Designing a minibinder against a Myxococcia arsenate reductase family protein

A glutamate sits at the end of a loop on this arsenate reductase family protein from Myxococcia, just before a helix begins. Beside it lie alanines, a proline and a neighbouring helix with adjacent aspartates. Facing this acidic patch is an 89-residue helical minibinder rich in arginine and lysine.

Target sequence: MTVTLYQYPKCSTCRKAANWLEQQGIAYTSVHLVEATPEAPVLQDLWSRSGLPLKKLFNTAGQSYRAGNWKDRLASTSDDDALASLASDGMLIKRPLLDVGNTVLVGFREDAYRDALTS

Starting binder: SKEFRKEGRKRVEEQLKLLDSLPPKERRRARREARRRLRRLIRWYERILKKKPKKERKEAAKRYLEHLVNFIKNRAKREIRRVKKRLAQ

Co-folded model of the target and the binder:
Amino acid sequence: MTVTLYQYPKCSTCRKAANWLEQQGIAYTSVHLVEATPEAPVLQDLWSRSGLPLKKLFNTAGQSYRAGNWKDRLASTSDDDALASLASDGMLIKRPLLDVGNTVLVGFREDAYRDALTS
Amino acid sequence: SKEFRKEGRKRVEEQLKLLDSLPPKERRRARREARRRLRRLIRWYERILKKKPKKERKEAAKRYLEHLVNFIKNRAKREIRRVKKRLAQ
């Protein structure tokens, strides 16, 4: 099983997720969302495995979300164009994202991480 | 769509020259991986471009080409930093 954490190291929630994984002894690959922003087909696959509306992959608390007026634009933007926009600005991507193979977790919830990784 | 793929490959090859600063083994590996991901990304953009009304395709194609260039430029820079850090240890 390959575990991948998509994160922004300056984000406190991302640090909490990384610390939890390390405390559990869980090996994982780290992907820096800004320096190594996933391409649109990768984000499409992550989104599909999250089971969530695409809106949930947007960092709604961030400046990129506000500056791009995404609160108003999402309803009239195609999923394809929204995915392309997320891939063009890693600051726009909700973090952390945890890929555990069969599913993708959005944000950090310790109970959700435990359920997905330690059955 | 054939013109989009041709222009996309051309622009990405221009950006791959950033990798010329890497030692030969690392350069070959980085270029091979970048071209592999490029093929997938160009096909993805080509598919969504075809879904656009014809009137909108020229502007959308321009936007998607800019995304391609930024993607490969950023990936090349990341790979250079990774290799430099590893070789300094």
């Amino acid at each position: 099983m390959t575990v991948t954490l998509y994160q922004y190291p300056k984000c406190s929630t991302c640090r909490k997720a990384a610390n939890w994984l390390e405390q559990q002894g869980i090996a994982y690959t780290s992907v820096h969302l800004v320096e190594a922003t996933p391409e649109a087909p990768v984000l499409q696959d992550l989104w599909s495995r999250s089971g969530l509306p695409l809106k949930k992959l947007f960092n709604t608390a961030g400046q990129s979300y506000r500056a791009g007026n995404w609160k108003d634009r999402l309803a009239s933007t195609s999923d394809d164009d929204a995915l392309a926009s997320l891939a063009s600005d890693g600051m726009l991507i909700k973090r952390p994202l945890l890929d555990v193979g069969n599913t993708v977790l959005v944000g950090f919830r310790e109970d959700a991480y435990r359920d997905a990784l330690t059955s | 769509s054939k013109e989009f793929r041709k222009e996309g490959r051309k622009r990405v090859e221009e950006q791959l020259k950033l990798l010329d600063s890497l030692p030969p083994k690392e350069r070959r590996r980085a270029r091979r991986e970048a071209r592999r991901r490029l093929r997938r990304l160009i096909r993805w953009y080509e598919r969504i471009l075809k879904k656009k009304p014809k009137k909108e395709r020229k502007e959308a194609a321009k936007r998607y080409l800019e995304h391609l260039v930024n993607f490969i430029k950023n990936r090349a820079k990341r790979e250079i930093r990774r290799v430099k850090k590893r070789l300094a240890q």

The binder's second helix lays Trp44 against the target's Ala40 and Pro41 and pairs Arg37 with that glutamate, Glu39. Its third helix runs from the target's Asp81 to Ala36. All structures and outcomes here are computed, with predicted complexes judged at their interface, and none is measured. Each variant is built on and compared with the best design so far, the incumbent.

R37K/K52I/F71L ranks far worse than the start, and the model cannot place it reliably. Binder Arg37 and Lys52 had formed salt bridges with the target's Glu39 and Asp81, while Phe71 rested on Glu39. Lysine keeps the charge but shortens the reach, isoleucine drops the charge, and leucine removes the ring. Any of these could be responsible.

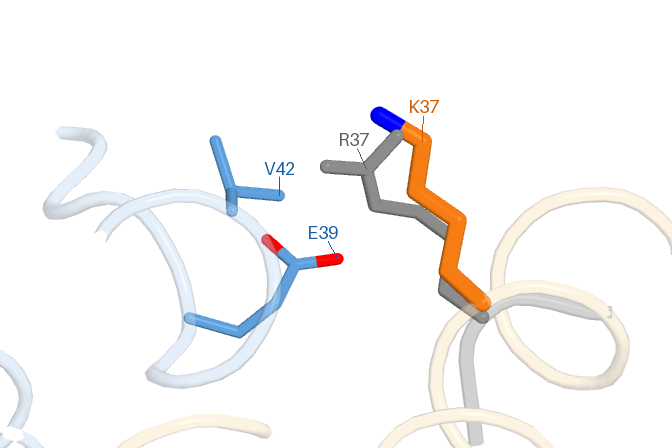
R37K beside target Glu39 and Val42, with the old side chain gray, the new one orange and target residues blue. The close-ups each come from a single predicted structure, whose polar contacts are dashed; the description keeps to bonds found in a majority of the models.

G8A/R78P is expected to help and becomes the incumbent. Position 8, in the binder's first helix, makes no lasting target contact either way. In the third helix, Arg78 lay against target Ala36, whereas proline lies against Glu35. Binder Arg75 now touches Ala36 and hydrogen-bonds to the backbone of target Ala36 and Thr37. Proline often bends a helix and may reposition Arg75, though alanine could also contribute by steadying the fold.

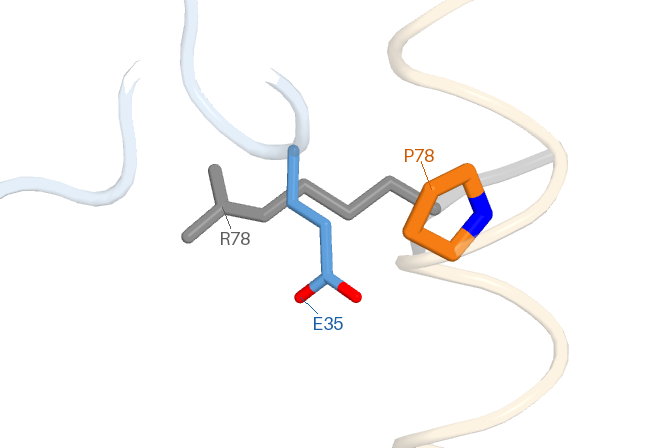
R78P near target Glu35.

R47L/K51Y scores far below the incumbent, with no dependable binding arrangement. Both swaps remove positive charge from the binder's second helix. Arg47 had no persistent partner, but Lys51 paired with target Asp80, making that salt bridge the likelier loss.

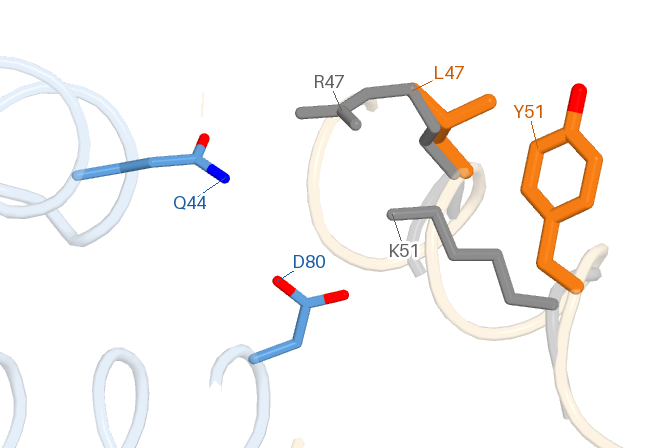
K51Y and R47L with target Gln44 and Asp80.

W44N is predicted to be very harmful, leaving the binder's position uncertain. The tryptophan had covered the target's Ala40, Pro41, Gln44, Asp80 and Leu83 and hydrogen-bonded to Gln44. Asparagine can form hydrogen bonds too, but is presumably too small and polar to replace that broad ring.

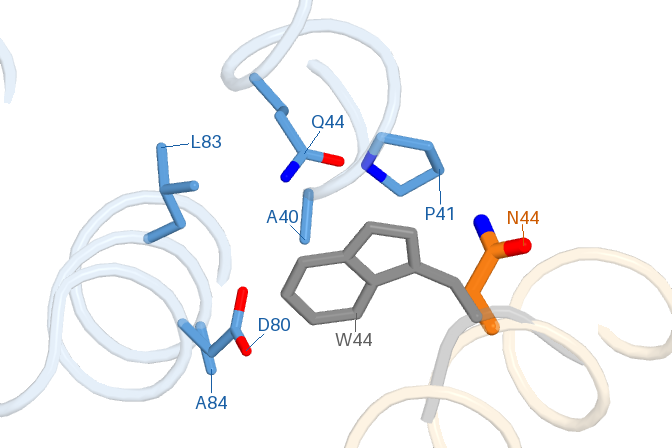
W44N amid target Ala40, Pro41, Gln44, Asp80, Leu83 and Ala84.

Y64H/F71H also ranks far worse and yields no trustworthy complex. On the binder's third helix, Tyr64 had hydrogen-bonded to target Asp81 and Phe71 had leaned on Glu39. Histidine is shorter and may reproduce neither contact, but the two swaps cannot be separated.

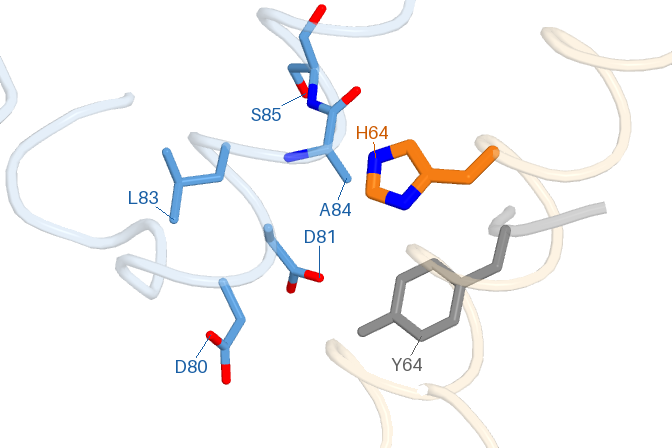
Y64H near target Asp80, Asp81 and Ala84.

Y64E alone is expected to hurt greatly, and again the model finds no secure placement. A ring that donates a hydrogen bond to target Asp81 gives way to a carboxylate, which would probably repel it.

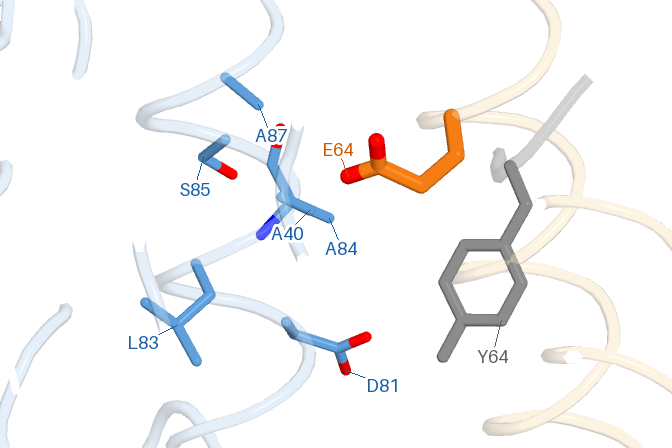
Y64E near target Asp81, Ala84 and Ser85.

L41Q scores above the incumbent and replaces it. The leucine, in the binder's second helix, only grazed the target's Glu39, Ala40 and Pro41. Glutamine settles against Glu39 and hydrogen-bonds to the Ala40 backbone, suggesting that this spot offers a polar partner leucine could not use. Binder Arg37 also gains packing against Glu39, and Trp44 against target Ala84.

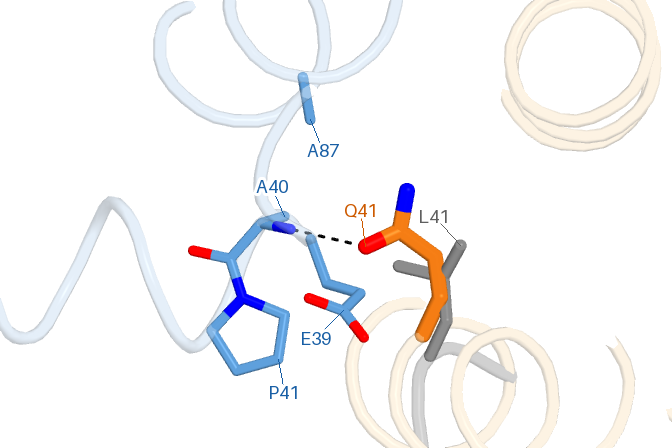
L41Q with target Glu39, Ala40, Pro41 and Ala87.

R40I/K51N/R75M ranks worse. Binder Arg40 trades a salt bridge to target Glu39 for isoleucine's packing on Glu39 and Pro41. Asn51 loses hold of target Asp80, and Met75 merely brushes Glu35, giving up arginine's bonds to the loop backbone. A new hydrogen bond from binder Arg37 to the target's Thr37 backbone apparently cannot compensate.

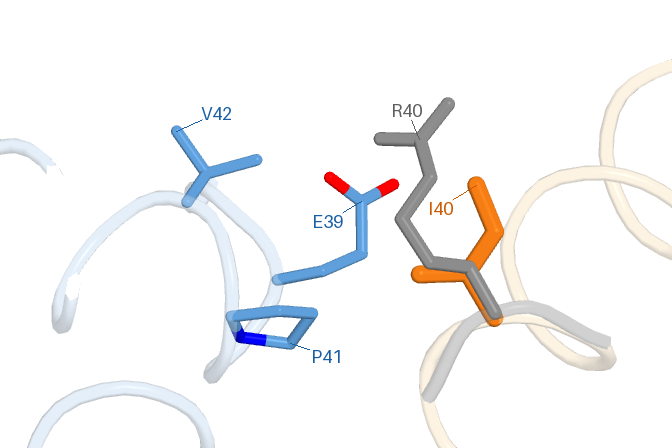
R40I beside target Glu39, Pro41 and Val42.

R40S is predicted to be harmless but no better, so the incumbent stays. The salt bridge to target Glu39 disappears, and serine hardly reaches Pro41. That bridge seems dispensable, shifting suspicion for the previous result toward binder positions 51 and 75.

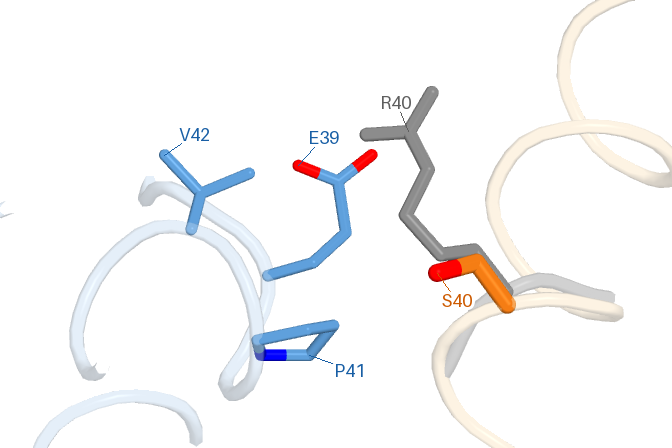
R40S beside target Glu39, Pro41 and Val42.

R40N/Q41R scores far below the incumbent, and its placement is unresolved. Since binder position 40 tolerates serine, arginine at 41 is the stronger suspect. It may be too long for the space where glutamine meets the target's Ala40 backbone, however attractive nearby Glu39 might be.

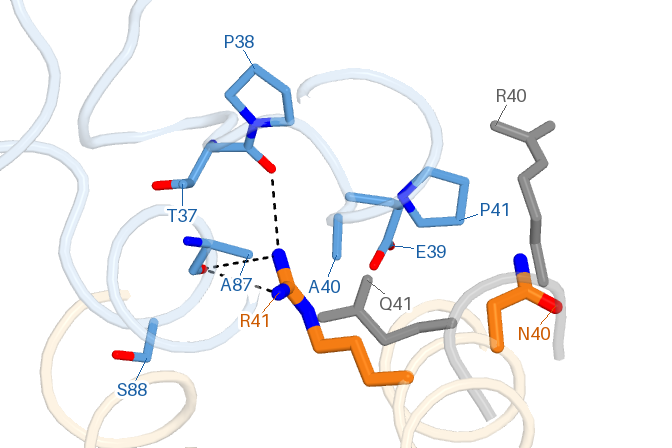
Q41R and R40N with target Glu39, Ala40, Pro41 and neighbours.

R40M ranks about level with the incumbent and is not kept. Methionine replaces the salt bridge with nonpolar contact against target Glu39 and Pro41. As with serine, the chemistry at this binder position seems to matter little.

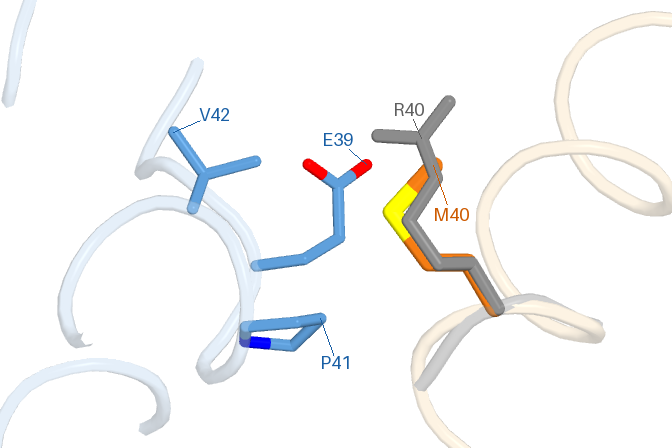
R40M beside target Glu39, Pro41 and Val42.

L38Q/F71N ranks far better and takes over. In the binder's second helix, Leu38 had no regular target contact, and glutamine only skims Glu39. In the third, Phe71 lay on Glu39, whereas asparagine hydrogen-bonds to the target's Thr37 backbone. Binder Arg75 also gains a salt bridge to Glu39. Removing the ring plausibly opens access to that carboxylate, although neither swap is tested alone.

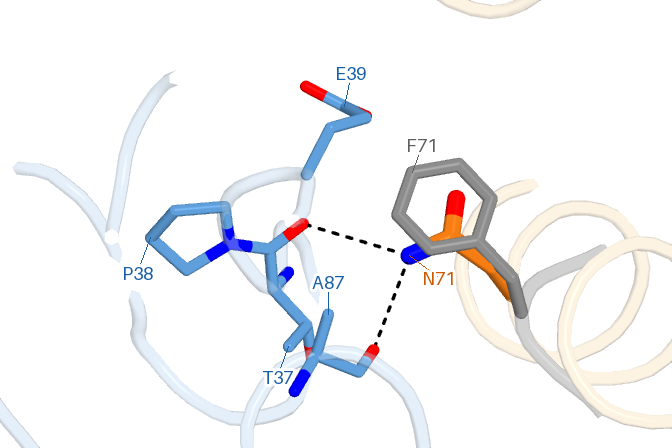
F71N with target Thr37, Pro38, Glu39 and Ala87.

R40S/Y64F is expected to hurt. Binder Arg40, by now resting on target Pro41, becomes a serine that scarcely meets it. Phenylalanine lacks the hydroxyl that bonded to target Asp81 and makes only glancing contact with Ala84. R40S was neutral in an earlier background, so the missing hydroxyl is the more probable cause.

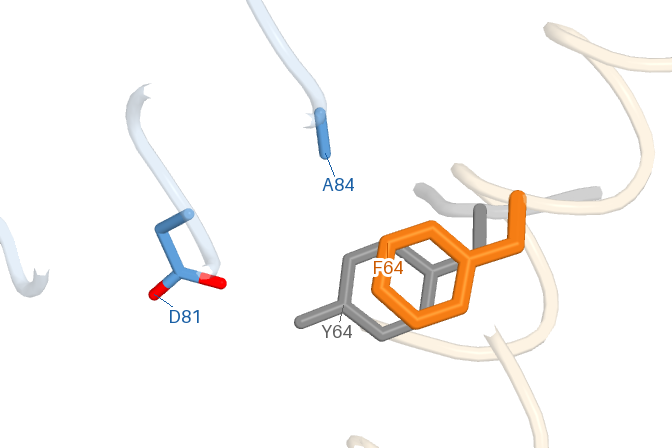
Y64F near target Asp81 and Ala84.

R47V/P78D scores below the incumbent. Binder position 47 has no stable target contact before or after. Asp78 still touches target Glu35, but brings a like charge beside it. Binder Arg82 loses its salt bridge to Glu35 and Arg75 its bond to the target's Thr37 backbone, although Asn71 gains contact with Glu39. Repulsion, or the loss of proline's shape, may unsettle this end of the helix.

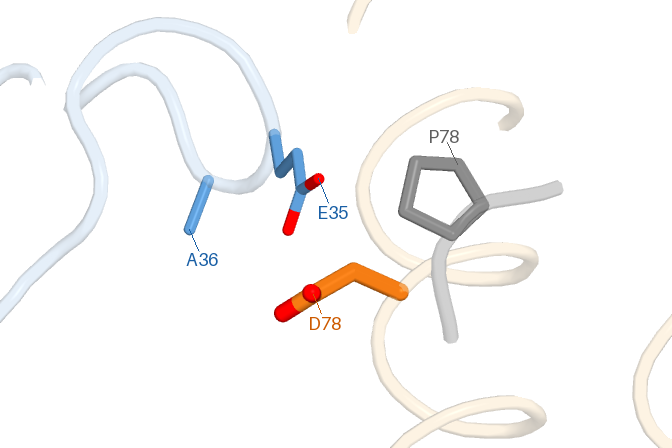
P78D near target Glu35 and Ala36.

R63M/K73R/I80V is predicted to be helpful and is carried forward. All three lie in the binder's third helix, where positions 73 and 80 keep no steady hold on the target. Methionine lies against target Asp81, where Arg63 made a salt bridge, and binder Asn70 gains contact with Ser88. The contacts do not clearly explain the improvement.

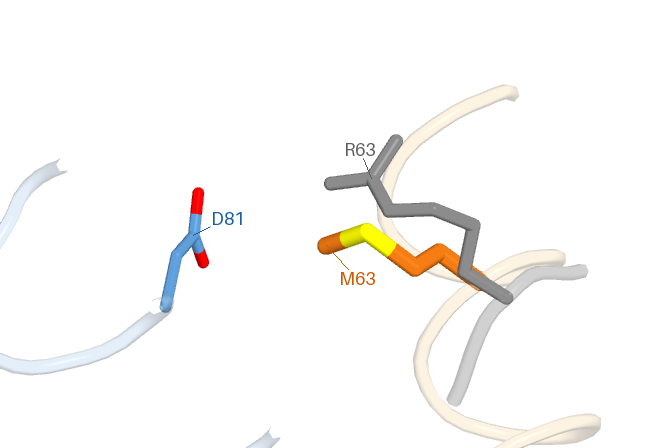
R63M beside target Asp81.

Q41E/N71Y ranks far worse. Binder Glu41 keeps glutamine's bond to the target's Ala40 backbone, but puts negative charge against Glu39. Tyr71 retains asparagine's bond to the Thr37 backbone, loses the one to Ala87, and spreads over target Thr37, Pro38 and Glu39. Binder Trp44 and Tyr45 gain contact with Ala84, but Arg37 loses its Glu39 salt bridge, while Arg40 and Asn70 leave target Pro41 and Ser88. Charge, bulk or both may disturb the fit around Glu39.

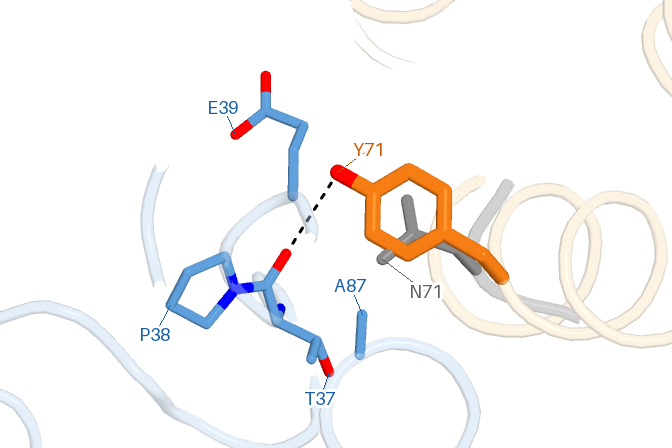
N71Y with target Thr37, Pro38, Glu39 and Ala87.

The best design overall carries G8A/L38Q/L41Q/R63M/F71N/K73R/R78P/I80V. It ranks far better than the start, and its interface is predicted with confidence.

Final binder: SKEFRKEARKRVEEQLKLLDSLPPKERRRARREARRRQRRQIRWYERILKKKPKKERKEAAKMYLEHLVNNIRNRAKPEVRRVKKRLAQ

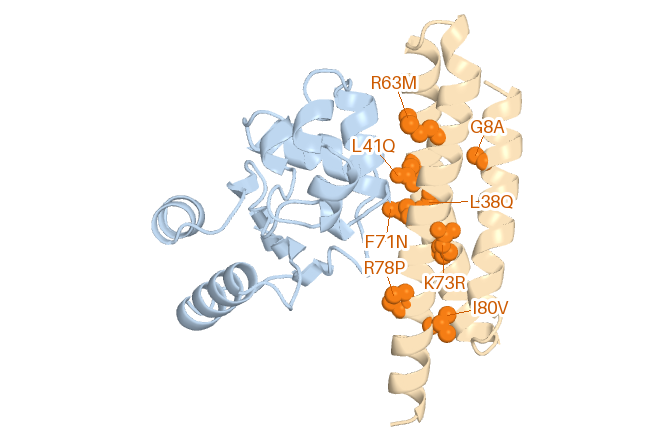
The final complex, with the target pale blue, the binder pale orange and side chains that differ from the start as orange spheres.

The predictions favor a binder with a broad aromatic ring at 44, where tryptophan covers the target's Ala40, Pro41 and Leu83, and a tyrosine at 64 offering its hydroxyl to Asp81. They favor neutral amides that reach the target's backbone: glutamine at 41 and, judged alongside L38Q, asparagine at 71. Positive side chains surround these, with binder Arg37 and Arg75 at target Glu39, Lys51 at Asp80, Lys52 at Asp81, and Arg81 and Arg82 at Glu35, where Pro78 also rests. None of those charges is tested alone, and not every salt bridge counts, since binder position 40 accepts serine or methionine and the best design has methionine at 63. The predictions argue against a small polar residue at 44 and an acid at 64. Less certainly, because the swaps came in groups, they disfavor losing Lys51, an acid at 78, either charge at 41 and a return to bulk at 71.